# Tuning a minibinder against an allene oxide cyclase barrel-like protein

The target is an allene oxide cyclase barrel-like domain-containing protein from Actinomycetes.

Target sequence: MINSYEDLVETTVSATTDIEDLQNIHVGQSGTYEHALFTRSGDKVATTSGGFKVLYRRESDQQFMAYLTNEVVFEDGSGTIRVAGWIDMGSLLSGNWAYYPSVGVSGRYLGQTGFMAWRPNNLGQEEGAEVKLIMFASAE

Starting binder sequence: SQKEEIKRKLKRIFKFLETHPDEKALKSAVKIIVKNAKKWPDEAINILLDWILDEIDKIEEKEAKK

The predicted pose of the binder on its target:
Amino acid sequence: MINSYEDLVETTVSATTDIEDLQNIHVGQSGTYEHALFTRSGDKVATTSGGFKVLYRRESDQQFMAYLTNEVVFEDGSGTIRVAGWIDMGSLLSGNWAYYPSVGVSGRYLGQTGFMAWRPNNLGQEEGAEVKLIMFASAE
Amino acid sequence: SQKEEIKRKLKRIFKFLETHPDEKALKSAVKIIVKNAKKWPDEAINILLDWILDEIDKIEEKEAKK
Repeated sequence: MINSYEDLVETTVSATTDIEDLQNIHVGQSGTYEHALFTRSGDKVATTSGGFKVLYRRESDQQFMAYLTNEVVFEDGSGTIRVAGWIDMGSLLSGNWAYYPSVGVSGRYLGQTGFMAWRPNNLGQEEGAEVKLIMFASAE
Repeated sequence: SQKEEIKRKLKRIFKFLETHPDEKALKSAVKIIVKNAKKWPDEAINILLDWILDEIDKIEEKEAKK
């Protein structure tokens, strides 16, 4: 069984961060956030919450790397998913998708794995983001 | 067949990544997909590879307009 949401819209419910300028990031900076996920037609699918922390500067290309955690709680009560992974902070400015492994925590997603793809609107200069999410069980 | 489609998509993706070493997020996502290919359903693999190819298509389109 595959659960796929390929055209989600993310909006910010609340966010707090000590990053003032995406062009001037420092190790140790962090944030917490709550977002809502909607279908293109405007139906709310989930609330997400989590945070990130900038943990090091990658030597090969000098990009700041943050670790992100996020919990997705579905509005219909069908279950929860945890997303976690590294974010290349330079990718927020590139317009490219970021990809995060995901795991099912409860409900119909328990025992499933998958991916979340995330892309901030207008290189992070506008509110919100695009999101794709897929969850599935092992083939066996 | 879905396995034939997976092979075709991976061939194109690997060719792109060989010429684009700075696409680290795509490379990381592809590595995870390949690592789990035996465990994950073929249909799920195909959907994930389509996500990667859609991004590759957009990158190549931007490069062609230069």

All structures and binding outcomes here are computed predictions, and none has been checked by experiment.

## The loop and helices along the target's strands

The starting binder serves as the baseline. The first variant combines Pro41Ser, Ala44Ser and Ile47Ala. Binder residues Pro41, in a loop, and Ala44, in helix 3, rest against target Phe136, while Ile47 meets target Ile134. Predicted binding is much weaker, and the binder cannot be placed reliably. Less nonpolar contact with two hydrophobic residues is a plausible cause, though the three effects cannot be separated here.

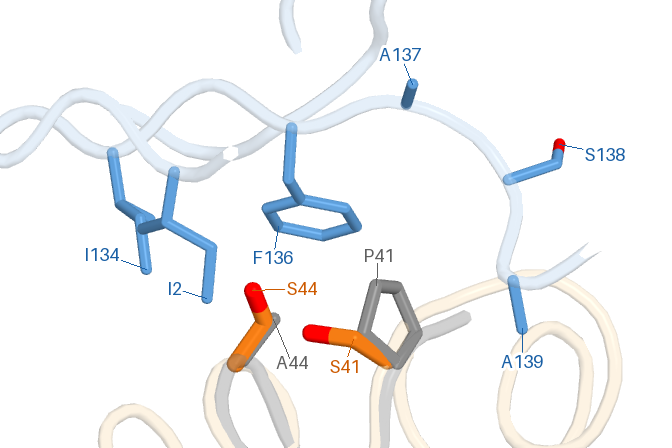
Ala44Ser and Pro41Ser are laid onto the baseline pose near target Ile134 and Phe136, with old side chains gray, new ones orange and target residues blue. The close-ups each come from a single predicted structure, whose polar contacts are dashed; some don't hold up in repeat predictions, and the text doesn't count them.

The next variant pairs Lys24Gln with Glu55Leu. Lys24, in helix 2, forms a salt bridge with target Asp61 and a hydrogen bond to Ser60, while lying against the similarly charged Arg58. Glu55, in helix 3, touches target Trp97. The pair weakens predicted binding sharply and yields no dependable pose. Any relief of repulsion from Arg58 is apparently outweighed by what the two charged side chains supply.

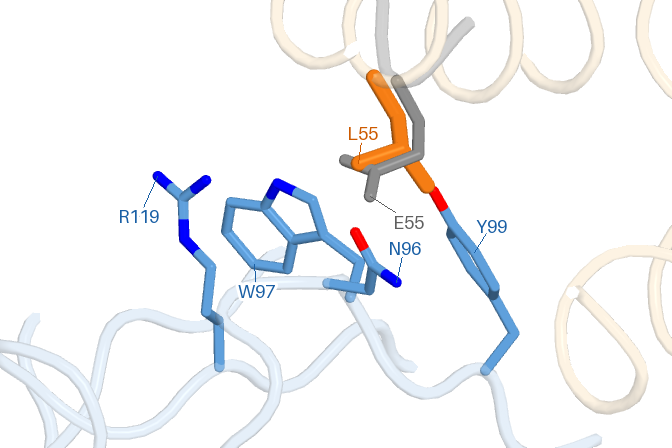
Glu55Leu is shown with target Asn96, Trp97, Tyr99 and Arg119.

Trp40Phe changes a loop residue that hydrogen-bonds to target Thr113 and covers Phe115 and Phe136. Binding is predicted to be far weaker, with no well-defined complex. Phenylalanine is still aromatic, but it is smaller and lacks a polar group, and either difference could matter.

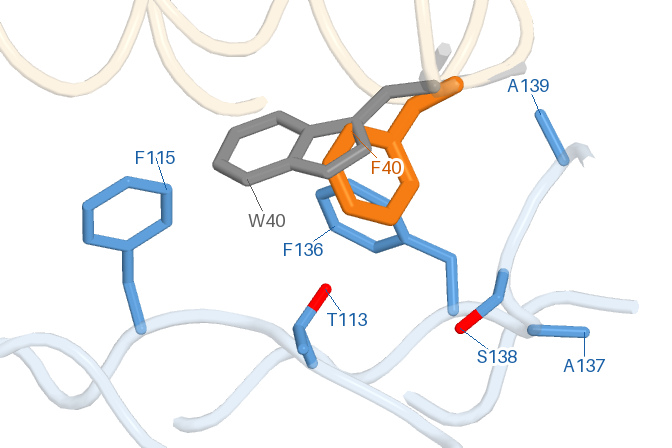
Trp40Phe appears beside target Thr113, Phe115 and Phe136.

Another variant replaces the same tryptophan through Trp40Tyr and adds Lys39Phe. Lys39, at the end of helix 2, shares a backbone-to-backbone hydrogen bond with target Ala139. The result is much weaker predicted binding and an uncertain pose. A backbone bond does not itself require lysine, so the contacts leave open which mutation is responsible.

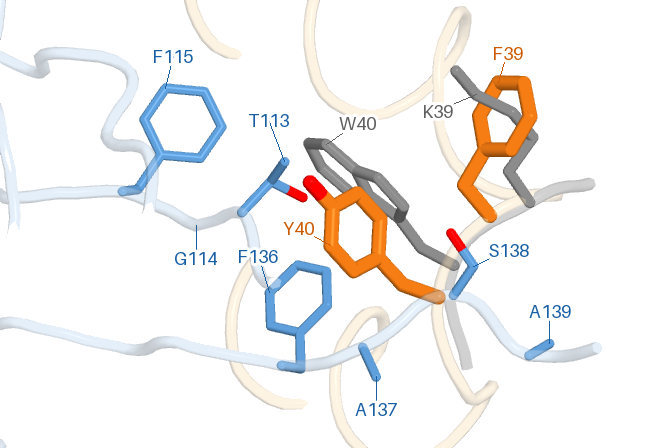
Trp40Tyr and Lys39Phe are laid onto the baseline pose near target Thr113, Phe136 and Ala139.

Glu23Arg and Ala44Ile alter a loop residue that grazes target Asn96 and the alanine facing target Phe136. Predicted binding becomes far weaker, and the new contacts cannot be assigned. Branched isoleucine may crowd a space suited to a methyl group, although the charge reversal could also contribute.

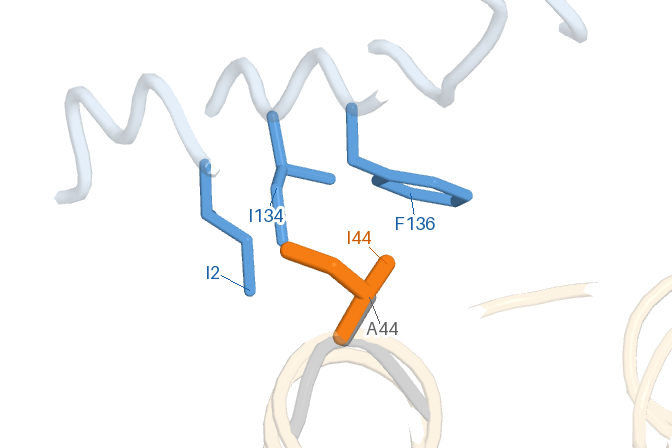
Ala44Ile is superimposed on the baseline pose beside target Ile2, Ile134 and Phe136.

## The hydrophobic surface around target Phe115

Ala29Leu enlarges a helix 2 side chain that sits against target Tyr99. Predicted binding is much stronger. Leu29 retains Tyr99 and also reaches target Phe115, suggesting that it fills a gap between the aromatic rings that alanine leaves open.

Nearby contacts adjust as well. Binder Trp51 gains contact with target Tyr99 and a hydrogen bond to Glu6, and binder Glu55 bonds to the backbone of target Trp97. Binder Trp40 loses its hydrogen bond to Thr113, and binder Ile52 leaves Tyr99. The Leu29 variant becomes the baseline.

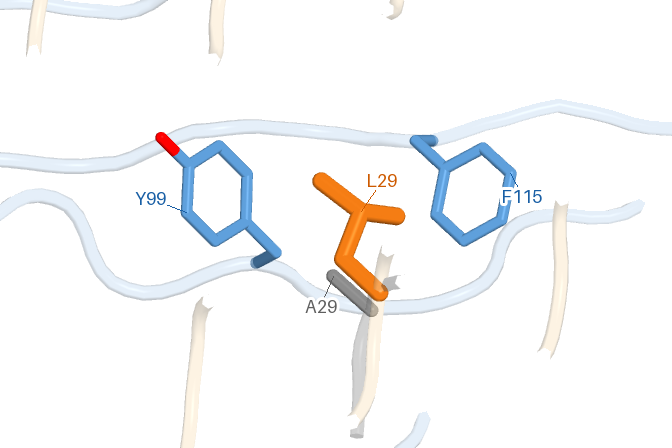
Ala29Leu is shown with target Tyr99 and Phe115.

On this background, Trp40Phe is combined with Leu48Trp. Trp40 now rests on target Thr113, Phe115 and Phe136, and Leu48, in helix 3, nestles among target Phe115, Ile134 and Phe136. Together the mutations greatly weaken predicted binding, leaving no trustworthy pose. Trp40Phe is already unfavorable in the starting binder, so any crowding by Trp48 remains conjecture.

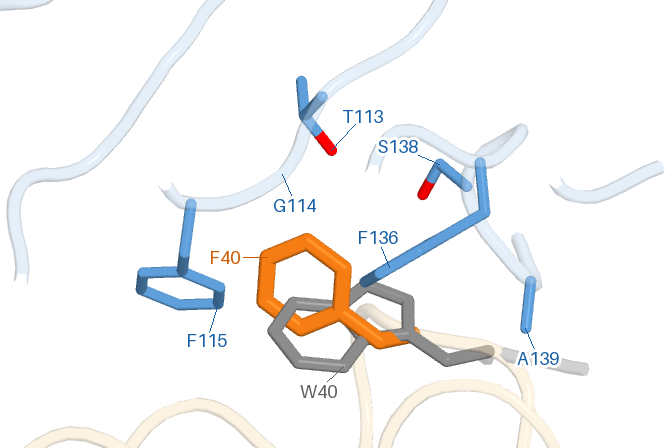
Trp40Phe is drawn near target Thr113, Gly114, Phe115 and Phe136.

Leu48Lys alone places a charged side chain at the position facing Phe115, Ile134 and Phe136. Far weaker binding is predicted, and the binder finds no clear placement. The likely cost is burial of a charge, since lysine would have to shed water among side chains that offer no acidic partner.

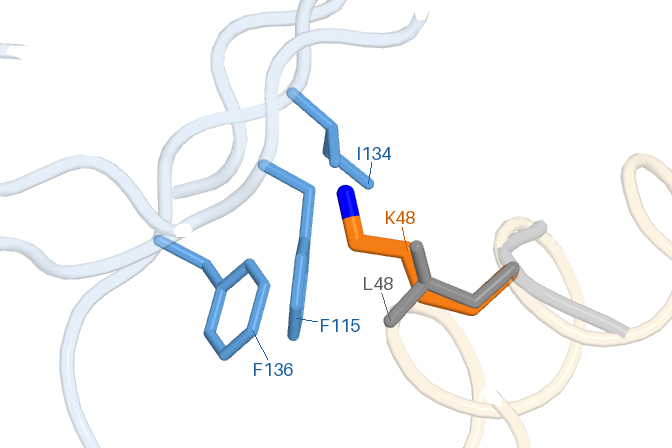
Leu48Lys is laid onto the baseline pose among target Phe115, Ile134 and Phe136.

The next variant carries Leu26Glu, Trp40Tyr and Glu43Tyr. In the baseline, Leu26 of helix 2 touches target Tyr99, Trp40 covers Thr113 and the two phenylalanines, and Glu43 of helix 3 touches target Ile2. Predicted binding is much weaker. With three sites changed and no reliable structure, the loss cannot be traced to any one of them.

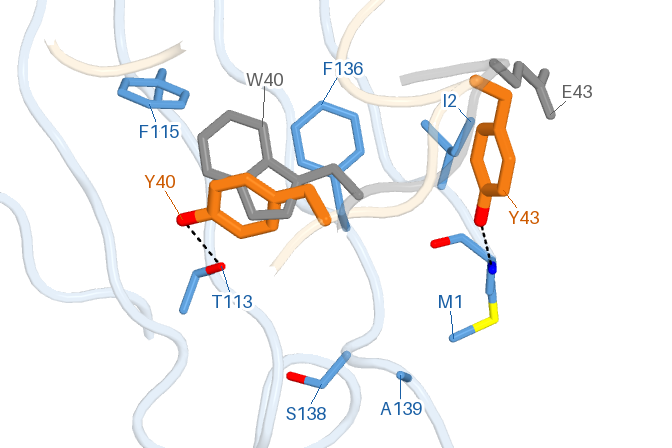
Trp40Tyr and Glu43Tyr appear with target Ile2, Thr113, Phe115 and Phe136.

Leu26Ile, Glu43Arg and Leu48Ala change the residues facing target Tyr99, Ile2 and the Phe115 cluster, respectively. This combination also weakens predicted binding greatly. Ile26 only brushes Tyr99, Arg43 still meets Ile2, and Ala48 makes no lasting contact. Alanine seems too short to reach the cluster, making it the leading suspect, though it is not tested alone.

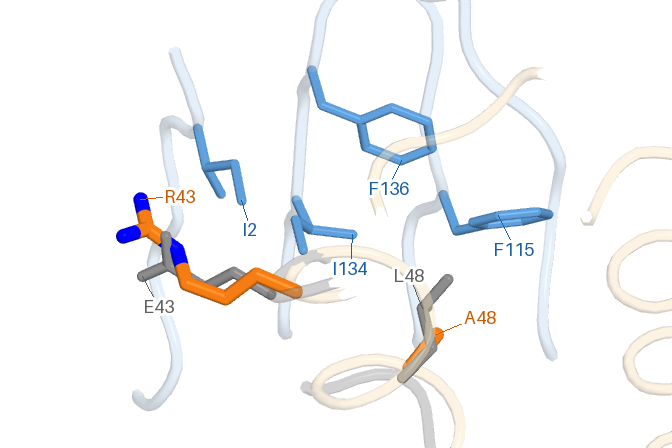
Leu48Ala and Glu43Arg are shown with target Ile2, Phe115, Ile134 and Phe136.

Ala44Ser by itself adds a hydroxyl to the small side chain against target Phe136. Predicted binding is far weaker, with no settled pose. A hydroxyl may be poorly satisfied against this nonpolar surface, and serine also favors a helix less than alanine does. This mutation could account for much of the loss in the first variant.

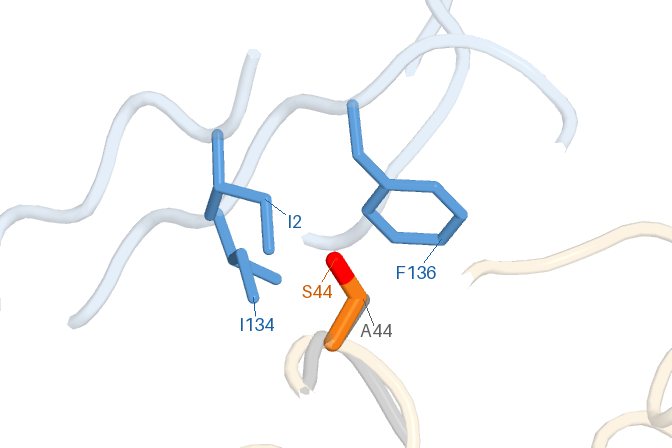
Ala44Ser is superimposed on the baseline pose near target Ile2, Ile134 and Phe136.

Leu48Met puts an unbranched side chain in place of the leucine touching target Phe115, Ile134 and Phe136. Predicted binding is essentially unchanged, and the baseline keeps leucine. Met48 reaches the same partners. Taken with the lysine, alanine and tryptophan variants, this suggests that the site needs a medium-sized nonpolar residue but allows some freedom of shape.

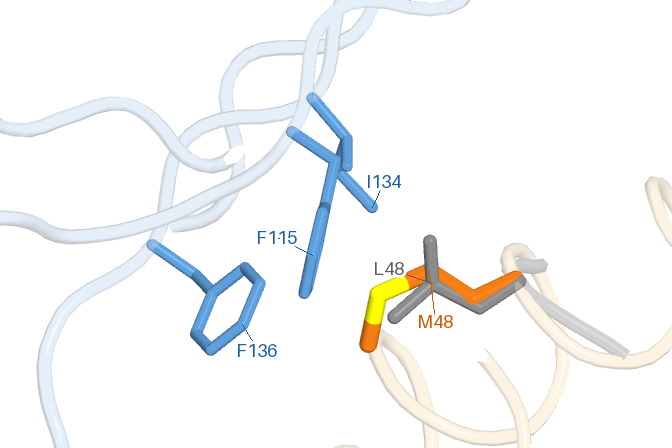
Leu48Met is drawn among target Phe115, Ile134 and Phe136.

## The flanks at target Trp97 and Phe136

Glu55Val replaces a glutamate that now lies against target Asn96 and Trp97 and hydrogen-bonds to Tyr99 and the Trp97 backbone. The prediction is for much weaker binding. Val55 has no persistent contact with the target, and the binder shifts position. Glutamate's reach and hydrogen-bonding carboxylate, both absent in valine, probably help align this part of helix 3.

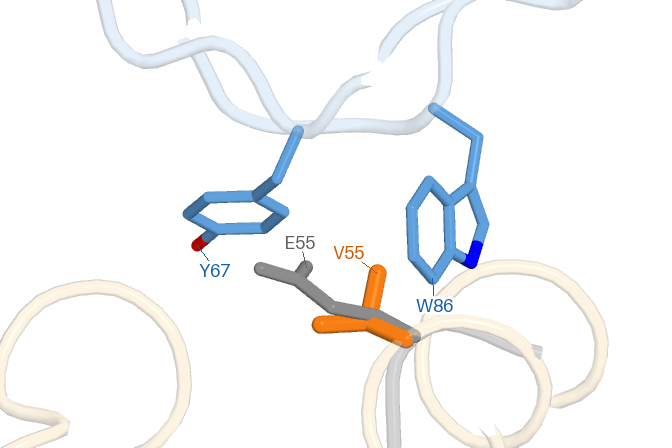
Glu55Val is shown with target Tyr67 and Trp86, with the baseline binder laid onto the new pose.

Lys24Arg and Ala44Phe change the lysine near target Arg58 and Asp61 and the alanine on target Phe136. Predicted binding weakens substantially. Arg24 keeps the Asp61 salt bridge, bonds to Ser60 and presses against the positive Arg58. Phe44 touches target Gly114, Ile134 and Phe136, but the backbone bond from binder Lys39 to target Ala139 disappears. The larger ring may wedge the neighboring backbones apart, so added contacts need not mean a better fit.

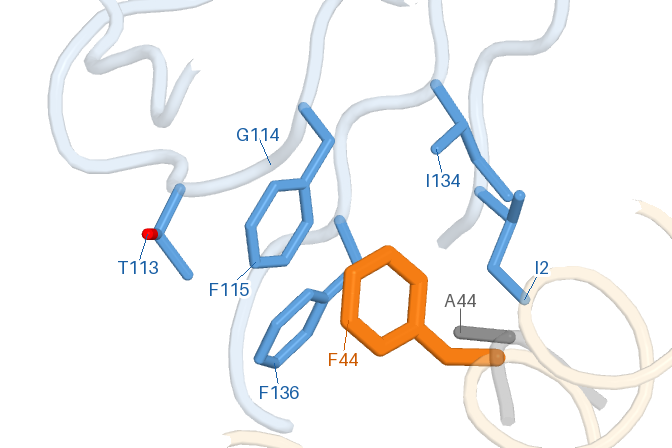
Ala44Phe appears beside target Gly114, Ile134 and Phe136.

Ile32Thr accompanies Glu55Arg in the next variant. Ile32, in helix 2, leans on target Phe115, while Glu55 bonds to Trp97 and Tyr99. Predicted binding is far weaker, and no convincing pose emerges. Threonine offers less nonpolar surface, and arginine cannot accept hydrogen bonds as glutamate does, so both may contribute.

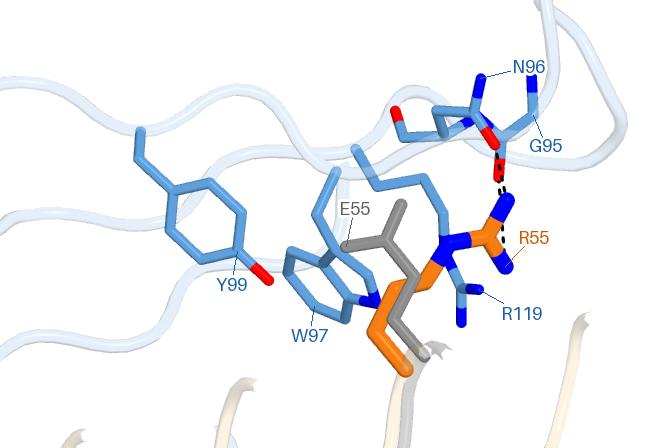
Glu55Arg is drawn with target Asn96, Trp97, Tyr99 and Arg119.

Glu43Val and Ala44Met alter adjacent helix 3 residues that contact target Ile2 and Phe136, respectively. Much weaker predicted binding follows, with the placement unresolved. Valine's part is unknown, but every variant with a larger residue at position 44 fares poorly, which is consistent with a tight space.

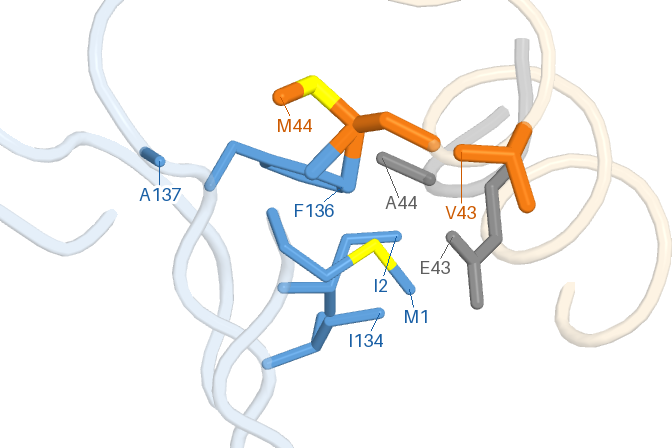
Ala44Met and Glu43Val are shown near target Ile2, Ile134 and Phe136.

## The rim at target Tyr99, Arg119 and Thr113

Glu23Lys and Leu26Glu change the loop residue that skims target Asn96 and the leucine on target Tyr99. Predicted binding is stronger, and both mutations enter the baseline. Lys23 hydrogen-bonds to Asn96, while Glu26 both touches Tyr99 and bonds to it. Binder Ala25 also comes against Tyr99.

Binder Glu55 changes partners, giving up its Asn96 contact and its bonds to Tyr99 and the Trp97 backbone for a different Trp97 hydrogen bond and a salt bridge with target Arg119. A better-matched polar network may explain the gain, but neither mutation can be credited alone.

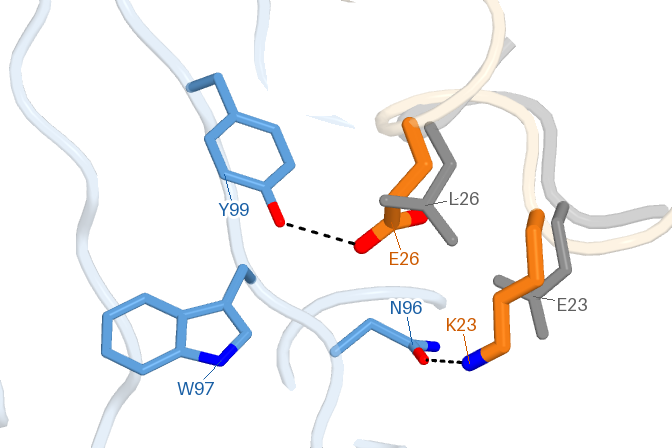
Leu26Glu and Glu23Lys appear with target Asn96, Trp97 and Tyr99.

Glu26Ile, Lys58Glu and Lys66Gln are then made together. Glu26 holds its new bond to Tyr99, Lys58 in helix 3 sits near the positive target Arg119, and the terminal Lys66 has no stable target partner. The variant shows stronger predicted binding and becomes the baseline.

Glu58 forms a salt bridge with Arg119, Ile26 scarcely reaches Tyr99, and Gln66 remains unengaged. Binder Lys24, Ile32 and Glu55 regain contacts with target Arg58, Phe115 and the Trp97 backbone, respectively. Lys23 loses its Asn96 bond, and Lys24 loses both its Asp61 salt bridge and its charge conflict with Arg58. Turning repulsion into attraction at Arg119 is the most plausible benefit, although no variant isolates it.

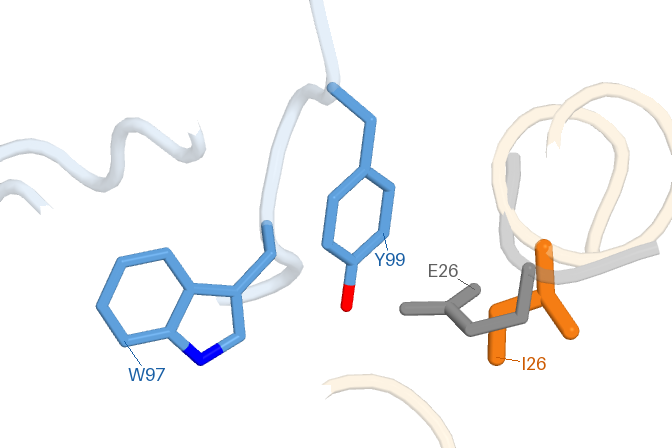
Glu26Ile is shown beside target Trp97 and Tyr99.

Lys7Glu and Trp40Tyr change a helix 1 residue with no regular target contact and the tryptophan on target Thr113, Phe115 and Phe136. Predicted binding stays about the same, so neither is carried forward. Tyr40 keeps both phenylalanines but loses Thr113, and the backbone of binder Lys39 gains a hydrogen bond to target Ser138. Tyrosine is thus tolerated here, and the earlier losses involving it may reflect the accompanying mutations or a less forgiving baseline.

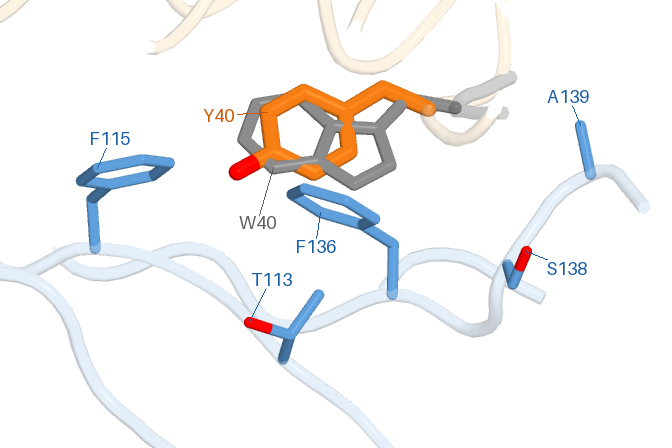
Trp40Tyr is drawn with target Thr113, Phe115, Phe136 and Ser138.

## The interface as a whole

The best design carries Glu23Lys, Leu26Ile, Ala29Leu, Lys58Glu and Lys66Gln. Its interface is modelled with confidence, and its predicted binding is much stronger than that of the starting binder.

Final binder sequence: SQKEEIKRKLKRIFKFLETHPDKKAIKSLVKIIVKNAKKWPDEAINILLDWILDEIDEIEEKEAKQ

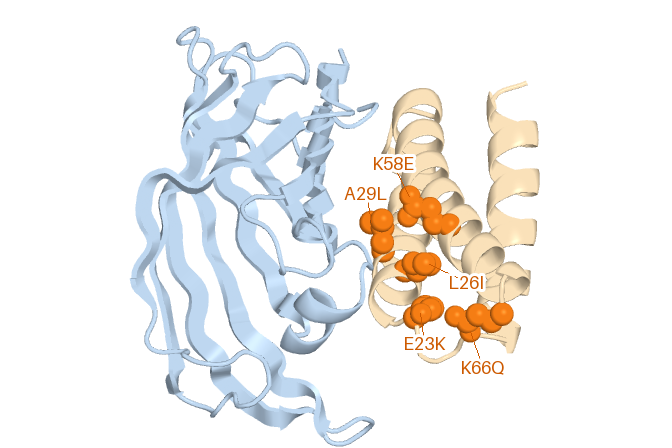
The final complex shows the target in pale blue and the binder in pale orange, with side chains that differ from the start as orange spheres.

The predictions favor a binder that covers target Tyr99, Phe115, Ile134 and Phe136 with closely fitted nonpolar side chains. On the binder, that means leucine at 29, leucine or methionine at 48, and a small alanine at 44. Position 40 suits tryptophan, with tyrosine acceptable in at least one setting. Binder Ile32, Pro41, Ile47 and the broadly contacting Trp51 complete this surface, though none is varied alone.

At the rim, the predictions favor glutamate at binder position 55, to hydrogen-bond around target Trp97, and probably glutamate at 58, opposite target Arg119. Position 26 appears more permissive, since improved designs carry either glutamate or isoleucine. The changes to avoid are a charge at 48, serine at 44, phenylalanine at 40 and valine at 55. Combined variants also argue, less directly, against bulk at 44 and against a much larger or smaller residue at 48.